# An antibody Fv against a bacterial DUF2442 domain-containing protein

Arginines are awkward to bind: their side chains are long and flexible, and their charged tips give up water only at a cost. This site on a bacterial DUF2442 domain-containing protein has several, alongside strands and loops that mix polar and nonpolar groups. All structures and binding effects described here are computed, and none has been measured.

Target sequence: MSKTAYRIAAVAALPGSRLRVEYVGGNLIEVDLSELIAGSRAMSHLADAEQFAAVRVGDYGWTVVWDDDAEMSSDRLMEMALEQRGRTDALEFRRWQERNHLSLNAAAEAIGLTRRTVSQYRTGVRPVPRTVALACKGWEAERDHAPV

Starting binder: VH: DVQLQESGPSLVKPSQTLSLTCSVTGDSIDNNEWSWIRKFPGNRLEYMGYVDDEGDTDYNPSLKSRISITRDTSKNQYYLDLNSVTTEDTATYYCANGQLEYWGQGTLVTVSA VL: DIVLTQSPATLSVTPGNSVSLSCRASQSIIFNLHWYQQKSHESPRLLIKFADILMSGIPSRFSGSGSGTDFTLSINSVETEDFGMYFCQQSDEYPYTFGGGTKLEIK

Modelled complex:
């Protein structure tokens, strides 16, 4: 896994319970946490703008943290940003890889891609072509009908 | 402070391979992504590609059959090879980090018979 | 590839006046737009990253704005050292692409 694609370099609190997250590799996302905060007892105190603004980078860039009880992983923030941006292409690719328990290398081999390309699809840096989406579905179809 | 310095020939003949070196000081090349960019006469900039912190590459599709970017972590250097050059490859070549924040001084490469 | 269109191609200004430079993207790039200055015989210098984040060491007379497809670099009270080329660059999709540039010159 590329540490530049997933390690957080900087985080900033924005109005409306939003975060701006910059990754070491240069990717920058915005994520709205207002629904999460409203629906979570552990994080409900972050509805207060002053407490929300205390966010900092944690765990050597693998998390953001507000306090001992409130932190979020880099990957969860990225996934939420993809959801909020409507990036169903990246989300469907991530779900295909995860439900089939595929590593980056295994996913790349399964459908004839490089590990780098798989990482780019998962992070949303590169749009997932329809041909790749169909390859993922075709791979599952062949697996499900393979002889025992 | 991170510093980058291009080196290599200033004149290359058509059909040859253009080979450039970028020397990086002030950080290990294992800690970042590293790019090549070129500027043509007439001020057009073209992103050529990069090598990441694991040694994997991604190239501009316009160059994909001709370009190779490699690195040597022991020398803290990375390299550009551009095959089968023509006069249209005459440009100033820059090395830079992946975020294009730190740039080398640039080196003019002329492709001429 | 994402096309970035910069306008005007040349902008003549008397020092002390303020200017705005435009960059338009062929599709939404959200805020993934960066501004560079390049003076003669120098490498590009990053001024603004992510549409509006001023880089350390860049004078506060420079500012950036915009999102989606339309972006602006503003220079309040242009100084003589500001003359040169200005480029926008997008990082929303590979390959990264640059605009054609705006030449800022003395009137």

Binder residues are labelled heavy or light, and all others belong to the target. Numbering runs sequentially along each chain instead of following an antibody scheme. Each mutant is made from, and compared with, the reference, meaning the best design so far.

## CDR-L2, CDR-H1, CDR-H2 and the adjoining framework

Light Phe50→Leu exchanges a CDR-L2 aromatic ring for a branched aliphatic group. The starting design cannot be placed reliably on the target, so none of its residues has known partners. As a result of the substitution, predicted affinity is lost. The mutant's placement is also uncertain, leaving no contacts to explain why.

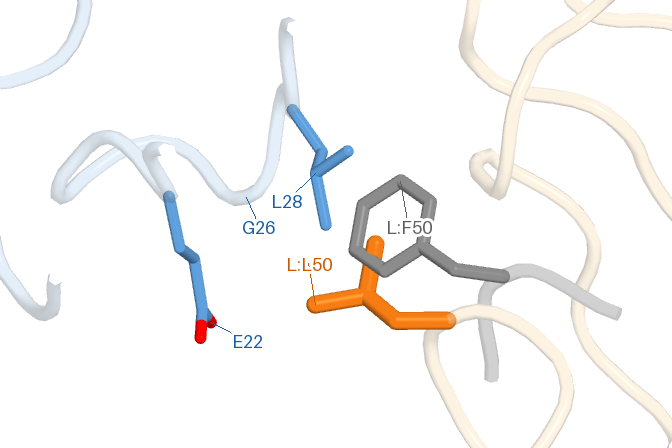
Light Phe50→Leu with the old side chain in gray, the new one in orange, and target Glu22, Gly26 and Leu28 in blue. Only one of the repeated predictions is pictured each time, with dashes for its possible hydrogen bonds; the discussion ignores those that don't recur across predictions.

Heavy Tyr50→His puts a smaller, polar ring in CDR-H2. The modelled complex seems about as tightly bound, and the reference stays. His50 does lie against Arg116 and hydrogen-bonds to it, but this brings no net advantage.

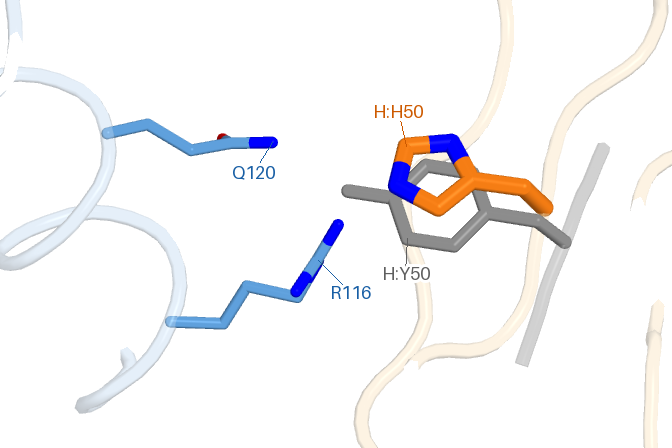
Heavy Tyr50→His with target Arg116 and Gln120.

Light Phe50→Met tries a flexible chain in place of the phenyl ring. Predicted affinity decreases. The binding mode remains unresolved, though two nonaromatic replacements now hint that the ring matters.

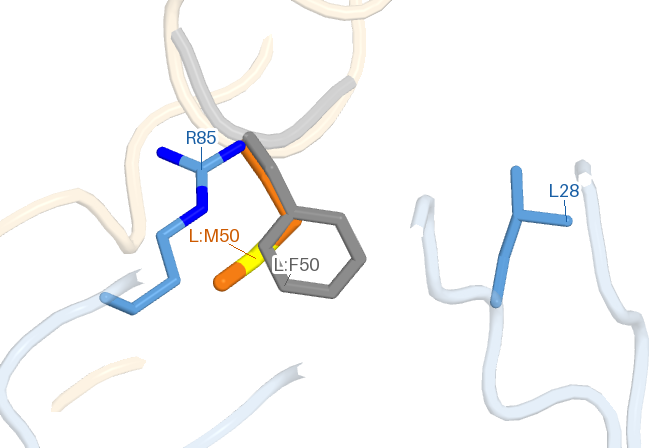
Light Phe50→Met with target Leu28 and Arg85, the old binder superposed on the new pose.

Heavy Asn31→Gly removes an amide side chain from CDR-H1. Computed affinity is lost. Glycine may loosen the loop, but there is no dependable structure to test that idea against.

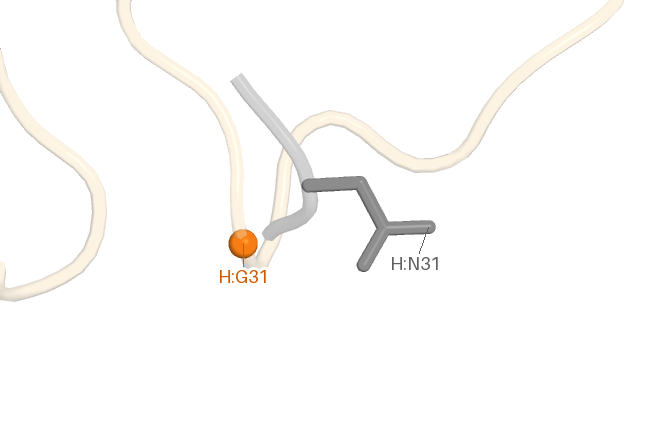
Heavy Asn31→Gly, the old binder superposed on the new pose, with no target residue near enough to draw.

Light Lys49→Asn removes a positive charge from the framework beside CDR-L2. The modelled complex seems more loosely bound. Its arrangement is again uncertain, so the cause is unknown.

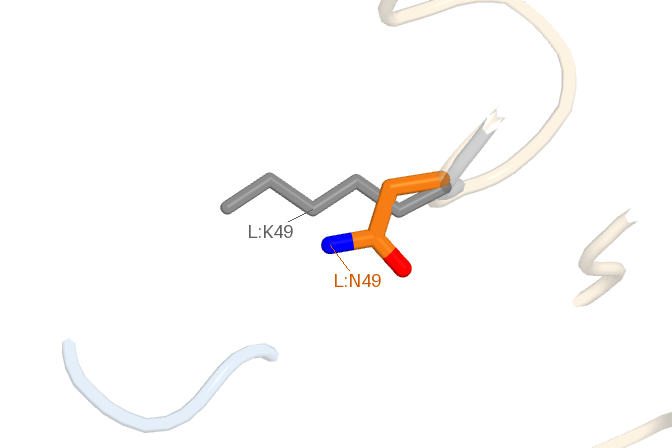
Light Lys49→Asn, the old binder superposed on the new pose, with no target residue in range.

Heavy Asp52→Trp replaces a small acid in CDR-H2 with a bulky indole. Predicted affinity decreases. Giving up negative charge could be costly at an arginine-rich site, but no trustworthy pose emerges to confirm this.

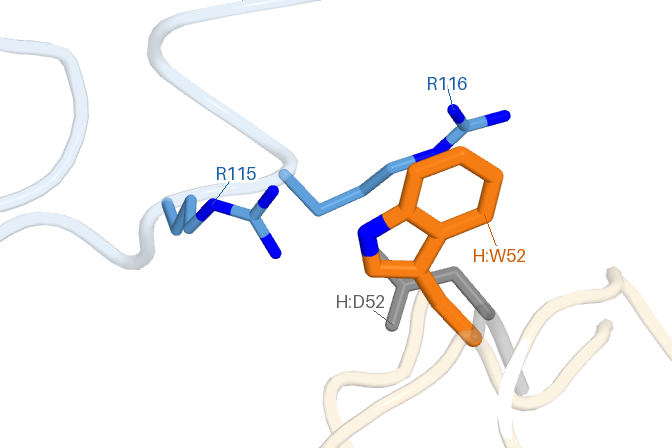
Heavy Asp52→Trp with target Arg115 and Arg116, the old binder superposed on the new pose.

Heavy Tyr50→Ser keeps a hydroxyl but drops the ring. Predicted affinity is gained, and this mutant becomes the reference. The binder now has a defined placement, with Ser50 hydrogen-bonding to Arg116 through both backbone and side chain. Since histidine also bonds to Arg116 without a gain, serine's small size probably helps by leaving the arginine room.

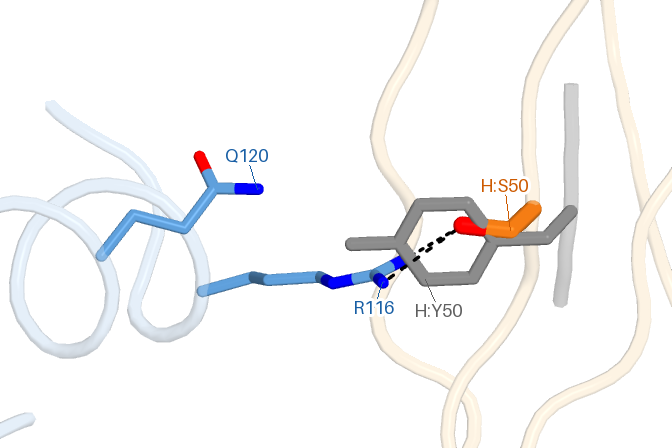
Heavy Tyr50→Ser with target Arg116 and Gln120.

Light Met55→Leu alters a CDR-L2 residue that has no persistent contact with the target. The modelled complex seems more tightly bound, so Leu55 is carried forward. It makes no lasting contact either. Elsewhere, the backbone of light Ser28 gains a hydrogen bond to Arg85, while heavy Glu33 loses one to Thr4. The benefit is presumably indirect, perhaps through the shape of the loop.

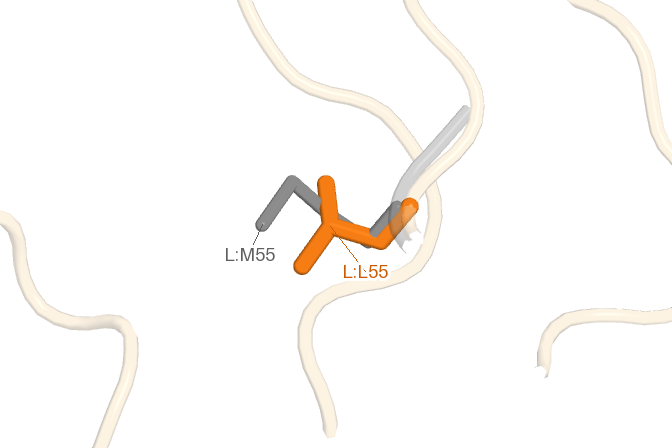
Light Met55→Leu, with no target residue near enough to draw.

## Around Arg115, Arg116 and Arg85

Heavy Asp56→Glu lengthens a CDR-H2 acid that forms a salt bridge with Arg115, rests against Arg116 and hydrogen-bonds to the latter through its backbone. Relative to the reference, predicted affinity decreases. Glu56 keeps the backbone bond and touches both arginines, but the salt bridge disappears, as does the light Ser28 bond to Arg85. New contacts from heavy Glu33 to Thr4 and light Tyr94 to Gln120 do not compensate. The extra methylene probably misplaces the carboxylate.

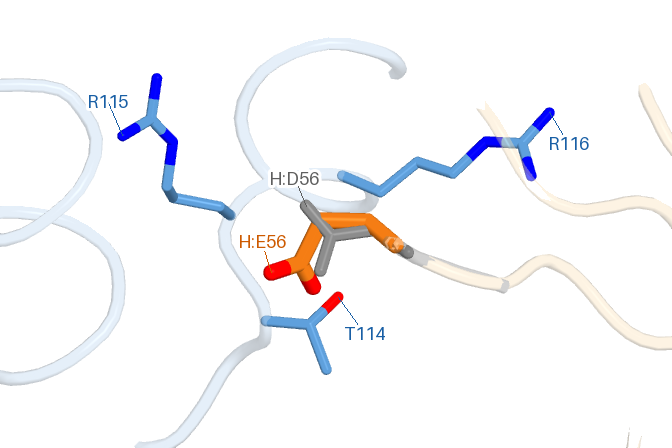
Heavy Asp56→Glu with target Thr114, Arg115 and Arg116.

Light Tyr94→Lys changes a CDR-L3 residue that lies against Val125 and shares a backbone-to-backbone hydrogen bond with it. Computed affinity is lost. Lys94 retains that bond and touches Arg126, but brings a positive charge close to Arg116, which loses its contacts with heavy Asp58 and the heavy Ser50 backbone. Repulsion likely disturbs the arginine's fit.

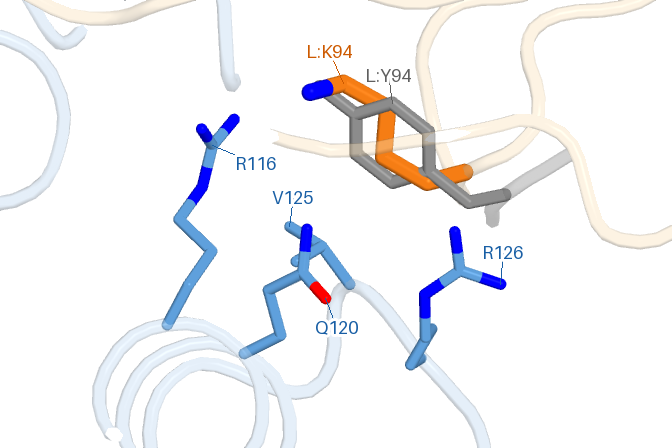
Light Tyr94→Lys with target Arg116, Gln120, Val125 and Arg126.

Light Ile30→Val trims one carbon from a CDR-L1 residue that leans on Arg85. The modelled complex seems more tightly bound, and this becomes the reference. Val30 touches the same arginine, so the contacts do not account for the gain; the smaller group may simply sit more comfortably.

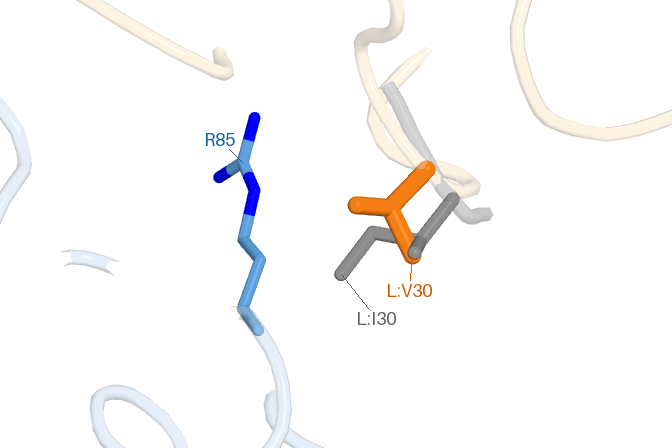
Light Ile30→Val with target Arg85.

## The Leu28 strand and the Arg116 pocket

Light Phe50→Val replaces the ring that now covers Asn27 and Leu28. Predicted affinity decreases sharply. Val50 reaches only Leu28, while heavy Gln99 leaves Gly26 and light Phe31 leaves Ile29. New salt bridges from light Lys49 to Glu22 and light Asp52 to Arg20 cannot rescue it, nor can a hydrogen bond from light Asn32 to the Leu28 backbone. Together with the leucine and methionine mutants, this suggests that the strand needs a broad, flat partner.

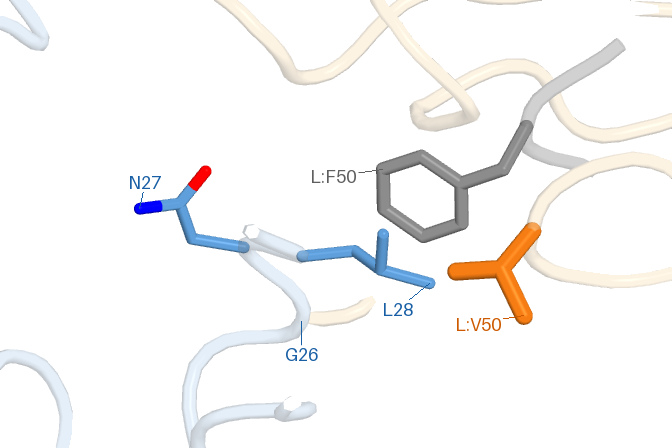
Light Phe50→Val with target Gly26, Asn27 and Leu28.

Heavy Ser50→Ala deletes the hydroxyl from a residue that hydrogen-bonds to Arg116 through side chain and backbone. Much of the predicted affinity is lost. Ala50 holds no stable contact, and the heavy Asp56 backbone also releases Arg116, although heavy Asp52 gains a salt bridge to it. Smallness alone is evidently not enough: the hydroxyl probably helps position the arginine.

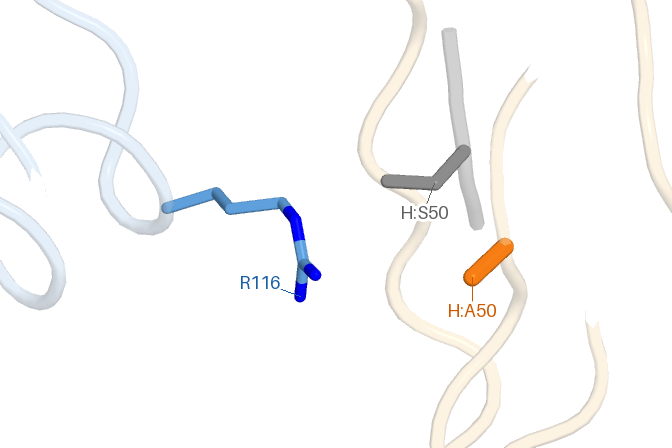
Heavy Ser50→Ala with target Arg116.

## CDR-L3 and CDR-L1

Light Glu93→Val puts a short, branched group where the glutamate rests against Pro127. The modelled complex seems more loosely bound. Val93 touches Val125 instead, and contacts from heavy Glu54 to Met1 and heavy Gln99 to Gly26 vanish. Either the shorter reach or the missing charge could be responsible.

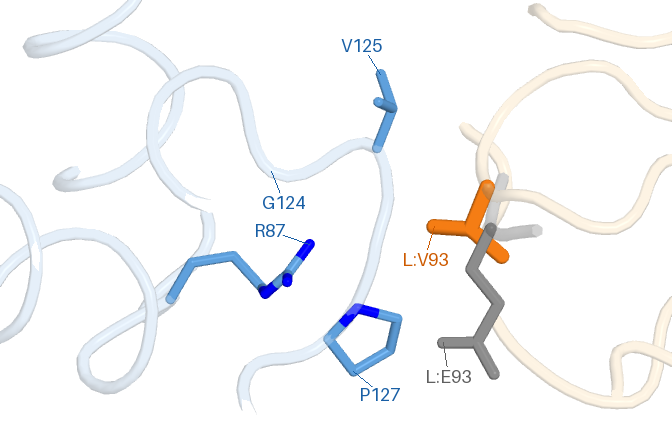
Light Glu93→Val with target Arg87, Gly124, Val125 and Pro127.

Light Asp92→Ser neutralizes a residue that forms a salt bridge with Arg85. Predicted affinity decreases steeply. Ser92 only grazes Val125. Hydrogen bonds from light Tyr94 to Val125 and heavy Asp58 to Gln120 are also lost, despite some new contacts near Glu22 and Val24. The ion pair likely anchors CDR-L3 and, through it, more of the interface.

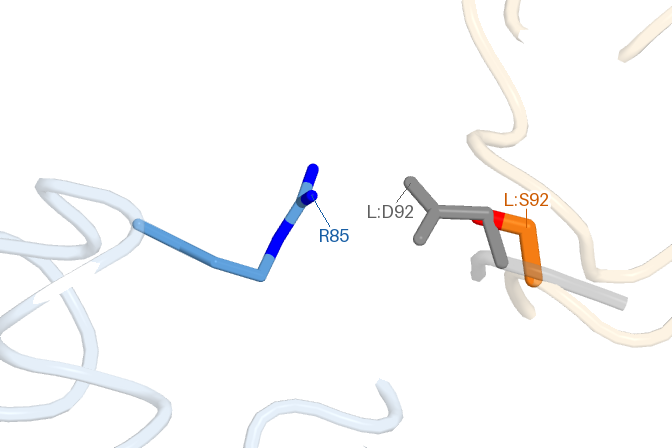
Light Asp92→Ser with target Arg85.

Light Phe31→Gly removes a CDR-L1 ring that spans Leu28, Ile29 and Glu30. Computed affinity is gained, and the mutant becomes the reference. Gly31 merely brushes Leu28, but light Val30 now reaches Glu30, heavy Asp52 forms a salt bridge with Arg116, and heavy Gln99 hydrogen-bonds to the Val24 backbone. Heavy Asp53 gives up contacts with Ser2 and Thr4. Removing the ring may let the Fv settle into a better position, a reminder that a residue can touch the target extensively without helping.

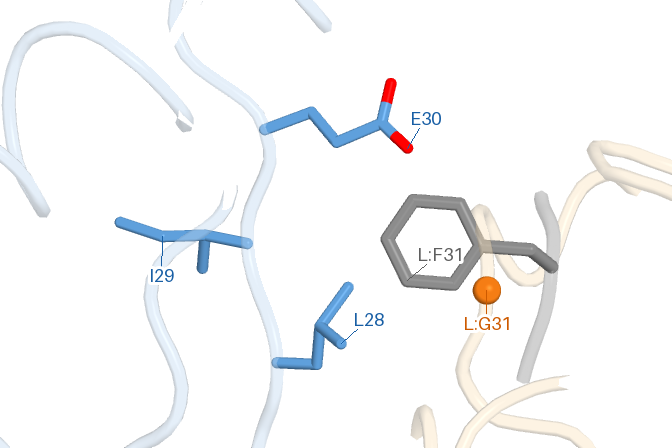
Light Phe31→Gly with target Leu28, Ile29 and Glu30.

Light Glu93→Met removes the charge from a side chain that now lies across Val125 and Pro127, while keeping a similar length. The modelled complex seems just as tightly bound, and the reference keeps glutamate. Met93 touches the same two residues. Set beside the valine mutant, this suggests that reach matters more than charge here.

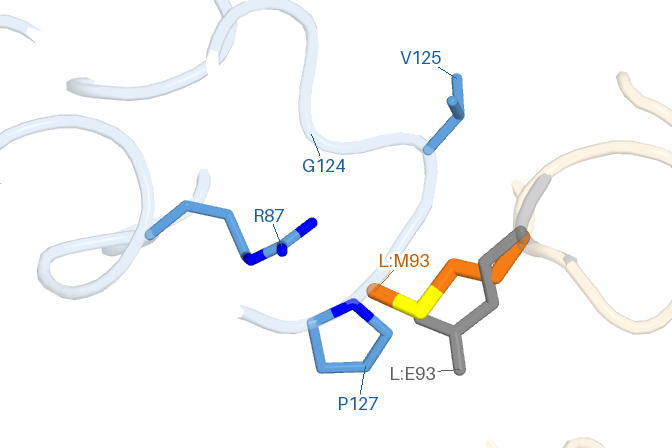
Light Glu93→Met with target Arg87, Gly124, Val125 and Pro127.

## The whole interface

The best design carries heavy Tyr50→Ser together with light Met55→Leu, Ile30→Val and Phe31→Gly. It is predicted to bind far better than the starting Fv, and its interface is modelled with confidence.

Final binder: VH: DVQLQESGPSLVKPSQTLSLTCSVTGDSIDNNEWSWIRKFPGNRLEYMGSVDDEGDTDYNPSLKSRISITRDTSKNQYYLDLNSVTTEDTATYYCANGQLEYWGQGTLVTVSA VL: DIVLTQSPATLSVTPGNSVSLSCRASQSIVGNLHWYQQKSHESPRLLIKFADILLSGIPSRFSGSGSGTDFTLSINSVETEDFGMYFCQQSDEYPYTFGGGTKLEIK

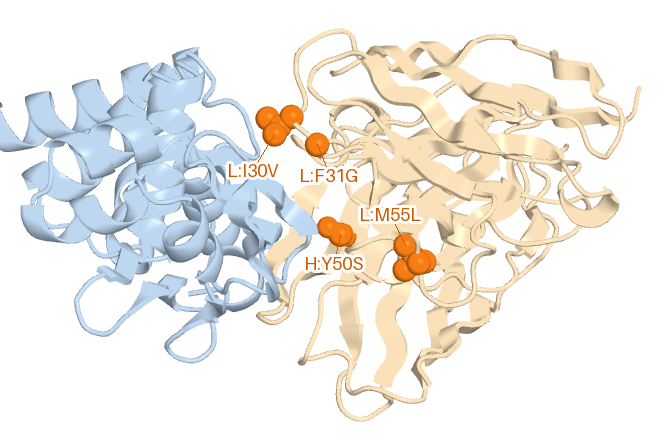
The final complex, with the target in pale blue, the binder in pale orange and the side chains that differ from the start as orange spheres.

## What this target wants from a binder

The predictions favor a small hydrogen-bonding residue at heavy 50, with serine meeting Arg116 amid the salt bridges from heavy Glu33 and Asp52. They prefer the shorter acid at heavy 56 and tyrosine over lysine at light 94. Heavy Glu54 and Asp58 pair with Arg115 and Arg126, and light Asp52 with Arg20, although these positions are untested.

On the light chain, the predictions favor an acid at 92 for Arg85, an aromatic ring at 50 over the surface around Gly26 and Leu28, and a long side chain at 93 across Val125 and Pro127. Less bulk suits CDR-L1, with valine at 30 and glycine at 31, and leucine at 55 appears to help without direct contact.

The changes expected to cost most are losing the heavy Ser50 hydroxyl, the light Asp92 carboxylate or the light Phe50 ring. Positive charge near Arg116 is also best avoided, and extra salt bridges elsewhere should not be counted on to offset these losses.